Worked problems on a minibinder for a Yersinia DUF3757 domain-containing protein

The target is the DUF3757 domain-containing protein from Yersinia, and the binder is a 64-residue minibinder.

Target sequence: MRKINLATVLPIILYSHLLSASVSHCPEPNEIDGVHGLGLYSTVNSEWLGVSQGAENHGKVSHFLGATYFPYHSNAETIGILSSCSYALESGTIDMHMKDYESMQNGGFFVSLMGHKPWVRTPSTLTGDKFVCQSDDVKYCTFDRLDYYQICQYQTEDNS

Starting binder sequence: MVDEEELERLREEFREYMEEVEEYPLGPKLRKVFERAIASGDLESMRALRDEIRRFLENRRRSQ

Every structure and every effect on binding described here is computed; none of it has been measured in a laboratory.

Problem 1. The starting design is the current lead. Residue 56 sits in the binder's helix 3. Would the F56->I variant be preferred over the current lead for engaging the target?

Solution. Yes, it is predicted to bind far better, and it becomes the current lead. In the model, F56 rests against the target's S46 and L49; I56 keeps only the L49 contact. Isoleucine is a smaller, non-aromatic side chain that still suits a greasy neighbor like L49, but a shorter contact list does not explain so large a gain.

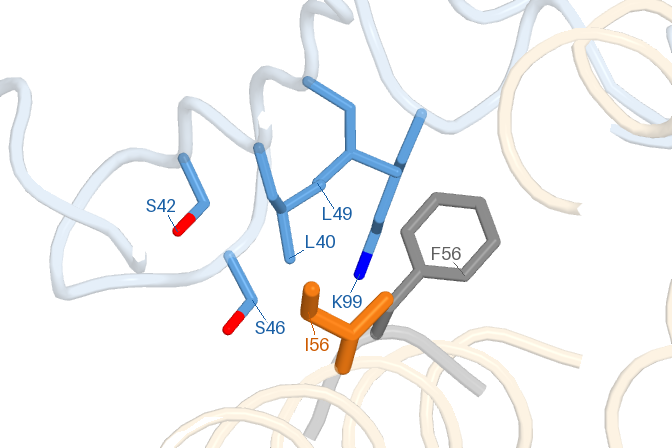
F56->I in close-up, with the old side chain gray, the new one orange and target residues L40, S42, S46, L49 and K99 blue. In every panel, a dashed line is a polar contact in that particular model; a bond that most other predictions lack is treated as absent in the text.

Problem 2. Residue 29 is in the binder's helix 2. We are deciding which designs to keep, so should the K29->I variant be expected to bind the target worse than the current lead?

Solution. Yes, far worse by prediction, so the lead stays as it is. K29 lies against the target's V51 and Q53, while I29 keeps V51 and loses Q53. The binder's R36 even picks up contacts, with a hydrogen bond to the backbone of Q53 and packing against G54 and A55. Losing lysine's charge may matter, but the contacts do not account for a drop this large.

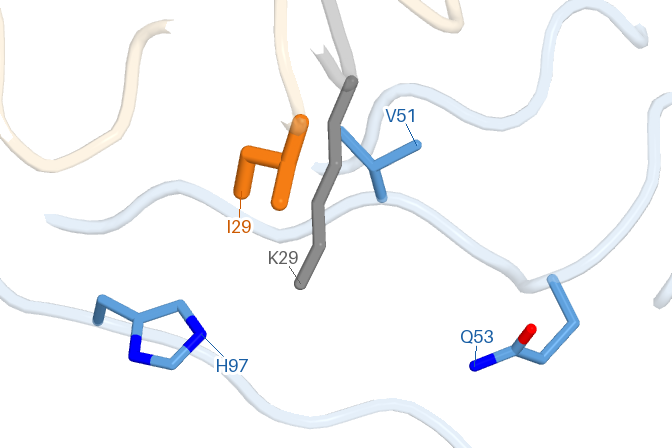
K29->I in close-up, with target residues V51, Q53 and H97.

Problem 3. Residue 37 is in helix 2 of the binder and residue 55 in helix 3. True or false: compared with the current lead, A37->M + R55->I changes binding to the target very little.

Solution. False; binding is predicted to deteriorate greatly, and the lead is kept. Before the change, A37 sits against the target's L38, and R55 hydrogen-bonds to S46 and to the backbone of V44. With both mutations, the model finds no arrangement of the complex it can trust, so there are no new contacts to read. Methionine is much bulkier than alanine, and isoleucine's side chain cannot hydrogen-bond. Either could be at fault, and this trial does not separate them.

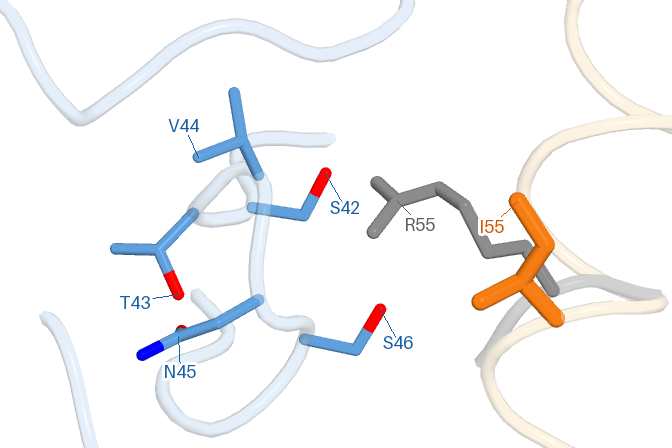
R55->I in close-up, the variant laid onto the earlier design's pose, with target residues S42, T43, V44, N45 and S46.

Problem 4. Residue 59 is in the binder's helix 3. What is the effect of N59->D on binding to the target?

Solution. Neutral, as predicted; the lead does not change. N59 hydrogen-bonds to the backbone of the target's N45 and packs against S46. D59 has only loose contact with N45, S46 and K99. One possible reason the loss costs so little is charge: aspartate is negative and the nearby K99 is positive.

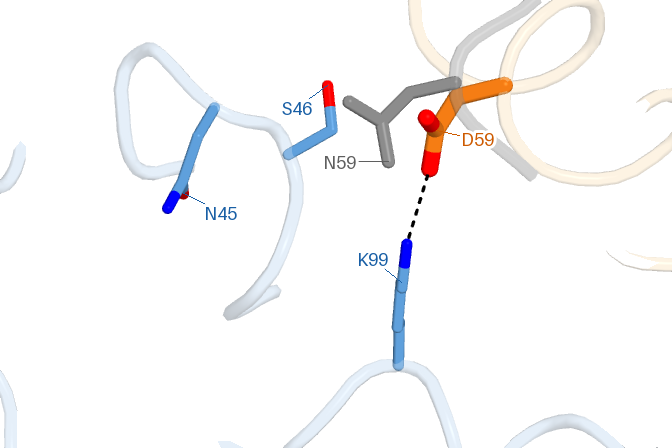
N59->D in close-up, with target residues N45, S46 and K99.

Problem 5. Residue 33 is in the middle of the binder's helix 2. Is the V33->A variant a stronger binder?

Solution. No, it is predicted to be a far weaker binder, and the lead stands. V33 fits against the target's L40 and V51, whereas A33 makes only faint contact with L38 and V51. New hydrogen bonds, from the binder's K29 to H97 and from R36 to S52, do not rescue it. The likely reason is size: alanine is too small to fill the space valine occupies between these hydrophobic residues.

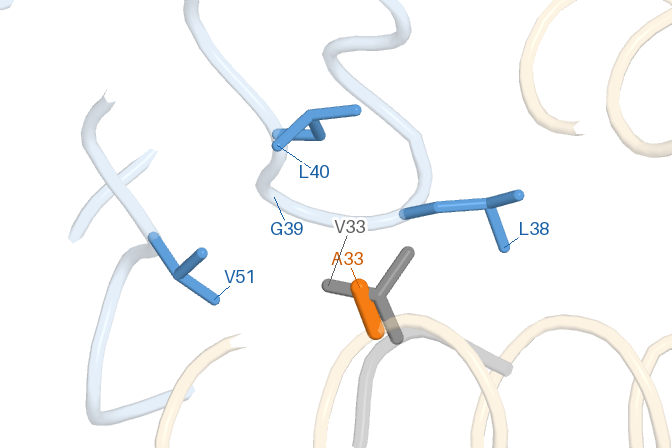
V33->A in close-up, with target residues L38, G39, L40 and V51.

Problem 6. Residue 52 is in the binder's helix 3. Would the E52->V variant be preferred over the current lead for engaging the target?

Solution. No, the current lead is predicted to bind better and is kept. E52 hydrogen-bonds to the target's S42. V52 cannot, and it has only slight contact with L40, S42, S46 and L49. Elsewhere on the binder, K29 loses its packing against Q53 and R36 its hydrogen bond to the backbone of S52. The probable reason is polarity: valine offers a polar serine nothing to replace the lost bond.

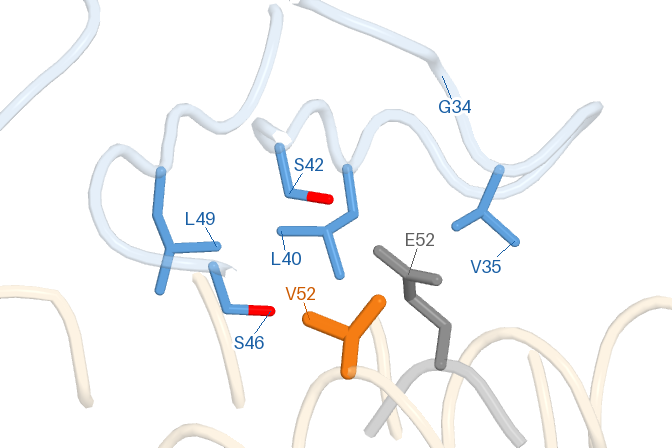
E52->V in close-up, with target residues G34, V35, L40, S42, S46 and L49.

Problem 7. Here R55, in the binder's helix 3, is changed by itself. Should the R55->I variant be expected to bind the target worse than the current lead?

Solution. Yes, worse by prediction, and the lead remains. R55 hydrogen-bonds to the target's S46 and to the backbone of V44, while I55 only grazes N45 and S46. The binder's V33 also loses its packing against L40. Isoleucine's side chain cannot hydrogen-bond, which plausibly explains the decline. The drop is smaller than the one predicted in trial 3, which hints that A37->M did harm there too.

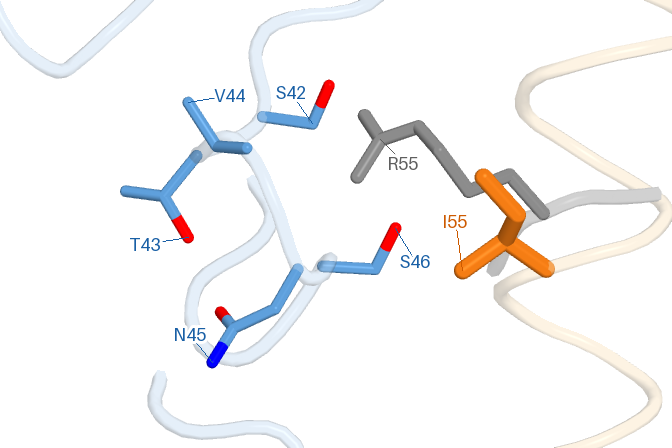
R55->I in close-up, with target residues S42, T43, V44, N45 and S46.

Problem 8. This trial pairs a change in the binder's helix 2 with one in helix 3. True or false: K29->W + E52->D changes binding to the target very little compared with the current lead.

Solution. False; binding is predicted to deteriorate greatly, so the lead is unchanged. K29 lies against the target's V51 and Q53, and E52 hydrogen-bonds to S42. With both mutations the modelled complex is too uncertain to give contacts. Tryptophan is far bulkier than lysine, and aspartate is shorter than glutamate, so either may contribute. No trial isolates them.

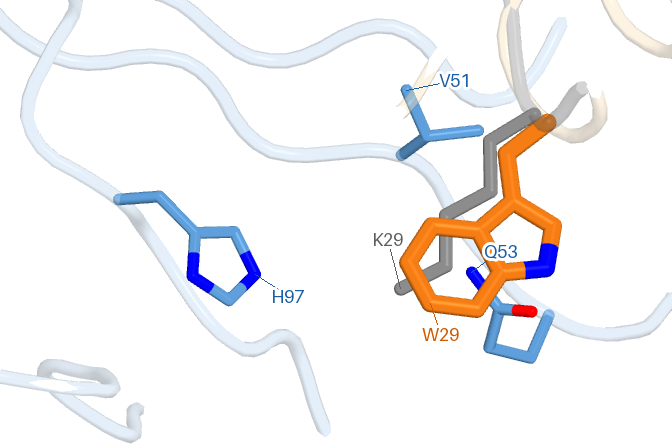
K29->W in close-up, with target residues V51, Q53 and H97.

Problem 9. Residue 36 is in the binder's helix 2 and residue 55 in helix 3. What is the effect of R36->P + R55->I on binding to the target?

Solution. Negative, and strongly so by prediction; the lead is retained. R36 hydrogen-bonds to the backbones of the target's L38 and S52 and packs against L38, while R55 bonds to S46 and to the backbone of V44. The paired variant has no dependable modelled pose. Since R55->I alone is predicted to do less damage, R36->P probably adds its own: proline has neither arginine's charge nor its hydrogen-bonding side chain.

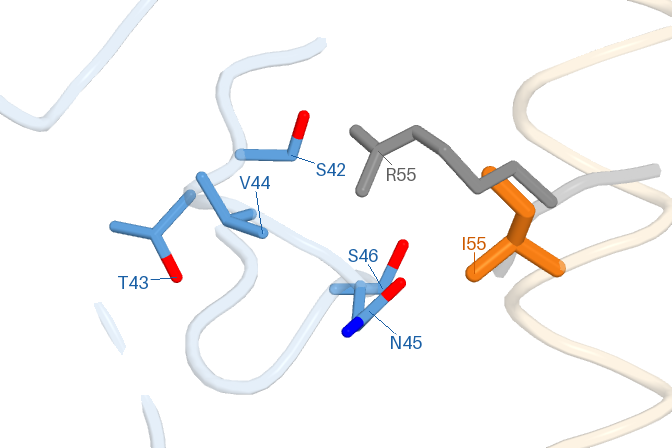
R55->I in close-up, with target residues S42, T43, V44, N45 and S46.

Problem 10. Residue 49 of the binder, in helix 3, is not to be confused with the target's own L49. Is the L49->T variant a stronger binder?

Solution. No, it is predicted to be a far weaker binder, and the lead holds. The binder's L49 packs against the target's L38. With T49, the model does not commit to any one way of docking. Threonine is smaller and more polar than leucine, so it is probably a poor partner for a hydrophobic residue like L38.

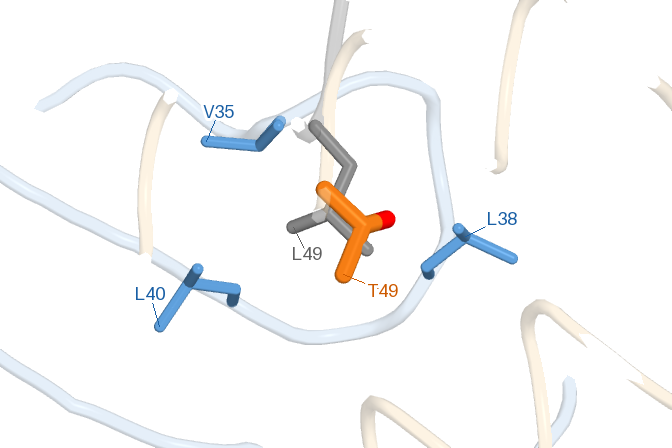
L49->T in close-up, with target residues V35, L38 and L40.

Problem 11. Residue 25 is in the loop before the binder's helix 2. Would the P25->L variant be preferred over the current lead for engaging the target?

Solution. No; neither is predicted to bind better, and the lead stays. P25 leans on the target's Y101 and E102, but L25 keeps no lasting contact with the target. The binder's K29 also loses its packing against Q53, while R36 gains a hydrogen bond to the backbone of G54. That gain may offset the losses, and the contact at position 25 itself appears dispensable.

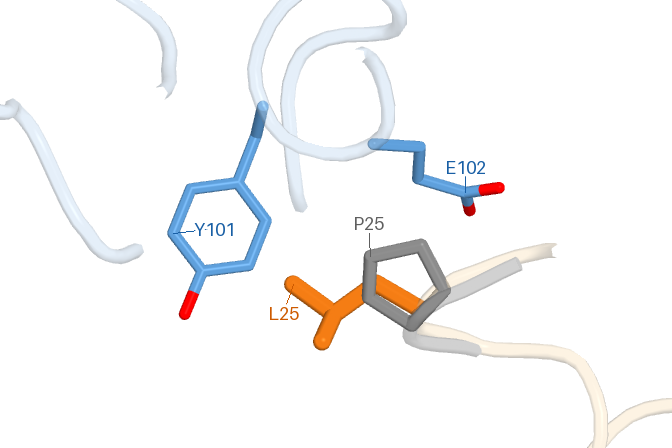
P25->L in close-up, with target residues Y101 and E102.

Problem 12. Residue 37, in the binder's helix 2, is now changed alone. Should the A37->D variant be expected to bind the target worse than the current lead?

Solution. Yes, far worse by prediction, and the lead is kept. A37 is a small side chain resting on the target's L38. With D37, no reliable modelled complex emerges. The likely reason is charge: aspartate is negative, and a hydrophobic leucine gives it nothing favorable to pair with.

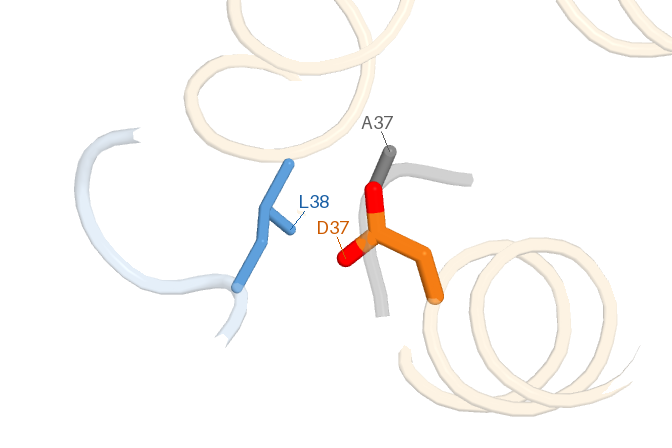
A37->D in close-up, with target residue L38.

Problem 13. Residue 30 is in the binder's helix 2 and residue 45 in helix 3. True or false: compared with the current lead, L30->F + S45->G changes binding to the target very little.

Solution. False; binding is predicted to deteriorate greatly, and the lead is unchanged. L30 has only light contact with the target's L40 and V51, and S45 packs against L38. The double variant yields no pose worth trusting. Phenylalanine is bulkier than leucine, and glycine has no side chain to offer L38, but the blame cannot be divided between them.

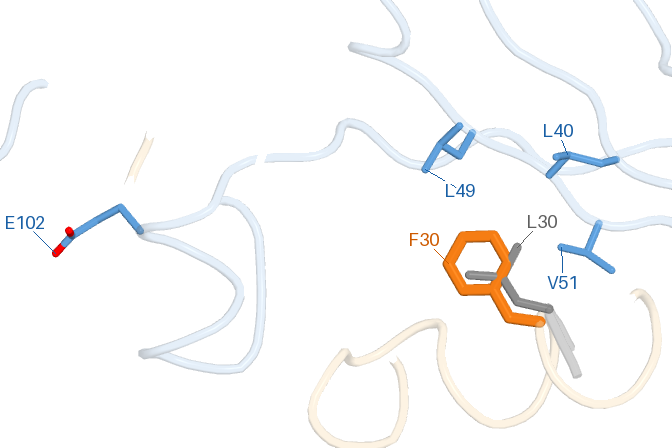
L30->F in close-up, with target residues L40, L49, V51 and E102.

Problem 14. We return to residue 33 in the binder's helix 2. What is the effect of V33->L on binding to the target?

Solution. Negative, again by a wide predicted margin; the lead stays. L33 touches the same target residues as V33, namely L40 and V51. What changes is nearby: the binder's R36 and A37 both lose their packing against L38. Leucine is larger than valine, so it may crowd its neighbors away. With V33->A also predicted far worse, valine's size appears to suit this spot closely.

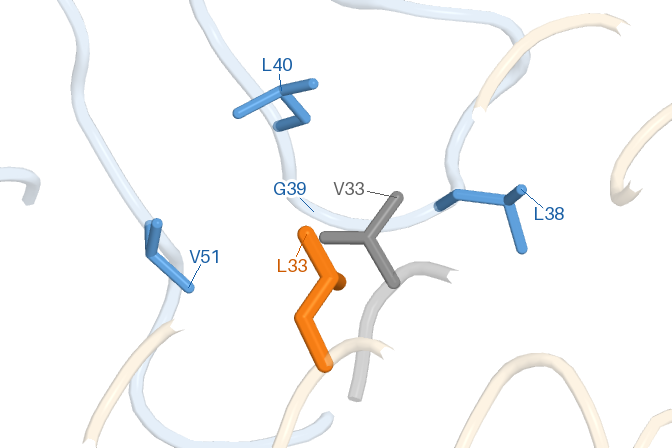
V33->L in close-up, with target residues L38, G39, L40 and V51.

Problem 15. Residue 29 is in the binder's helix 2 and residue 60 near the end of helix 3. Is the K29->I + R60->Y variant a stronger binder?

Solution. Yes, it is predicted to be stronger, and it becomes the current lead. I29 keeps V51 but loses Q53. R60 gives up a salt bridge with the target's E102, and in return Y60 packs against L49 and K99 and hydrogen-bonds to the backbone of K99. The binder's P25 gains contact with D100, L26 with K99, and N59 a hydrogen bond to E47. K29->I alone is predicted far worse in trial 2, so tyrosine's broad aromatic side chain probably matters here, though R60->Y is never tried by itself.

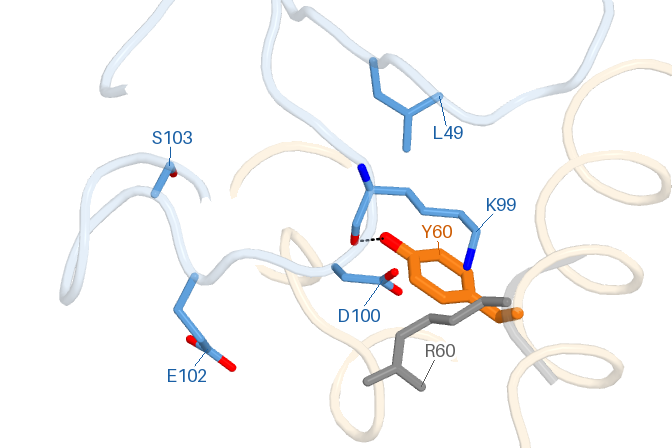
R60->Y in close-up, with target residues L49, K99, D100, E102 and S103.

Problem 16. Residue 7 is in the binder's helix 1. Would the L7->R variant be preferred over the current lead for engaging the target?

Solution. Yes, it is predicted to bind better, and it becomes the current lead. Yet neither L7 nor R7 has a lasting contact with the target. Elsewhere, the binder's V33 gains packing against L38, and R55 loses its hydrogen bond to the backbone of V44. Those shifts are mixed, so the contacts do not explain the gain.

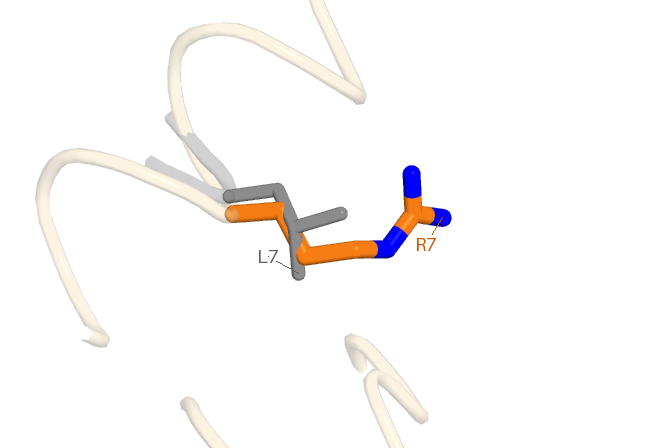
L7->R in close-up, with no target residue close enough to be drawn.

Problem 17. Residue 29, in the binder's helix 2, is isoleucine in the current lead. Should the I29->L variant be expected to bind the target worse?

Solution. No, about the same by prediction, so the lead stays. I29 packs against the target's G50 and V51, and L29 keeps only V51. Both side chains are hydrophobic and alike in size, which probably explains why the swap matters so little.

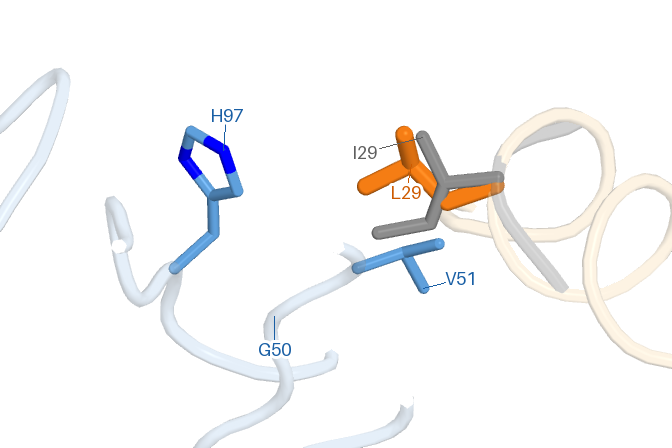
I29->L in close-up, with target residues G50, V51 and H97.

The best design overall is therefore the lead from trial 16, which carries F56->I, K29->I, R60->Y and L7->R. It is predicted to bind far better than the starting design, with a confidently modelled interface.

Final binder sequence: MVDEEERERLREEFREYMEEVEEYPLGPILRKVFERAIASGDLESMRALRDEIRRILENYRRSQ

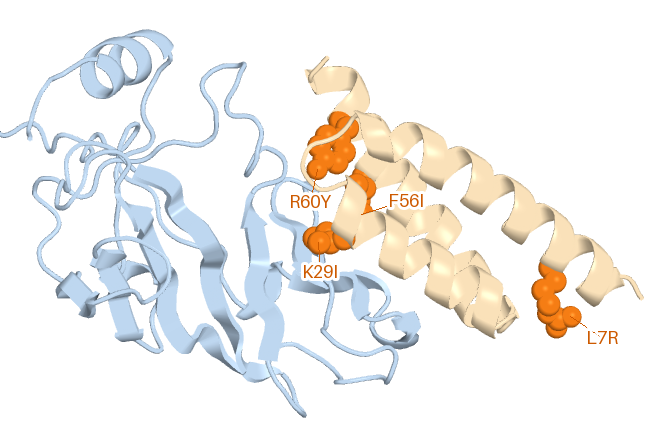
The whole final complex, with the target pale blue, the binder pale orange and the side chains that differ from the start shown as orange spheres.

What does this target want from a binder? The predictions favor compact hydrophobic side chains against its L38, L40, L49 and V51. On the binder, that means valine at 33, where both a smaller and a larger residue are predicted far worse, leucine at 49, and isoleucine rather than phenylalanine at 56. Position 37 favors small, uncharged alanine; aspartate is predicted to fail there, and methionine is suspect, though it was tried only alongside R55->I. Position 29 accepts isoleucine or leucine once tyrosine is at 60, but isoleucine without that tyrosine is predicted to be poor.

Around this greasy center, polar side chains are favored where they can hydrogen-bond. Glutamate at 52 reaches S42, and valine there is predicted worse. Arginine at 36 bonds to the backbones of L38, S52, Q53 and G54 in the final model, though it was replaced only in a pair. Arginine at 55 is favored over isoleucine in an earlier lead, but it has no listed contact in the final model, so its role there is less certain. Tyrosine at 60 covers L49 and K99. Positions 25 and 59 look tolerant of the single changes tried, and the benefit of arginine at 7 remains unexplained.

What the predictions advise against is charge or added polarity facing L38, a change of size at 33, and the loss of hydrogen-bonding side chains at the rim without something to replace them.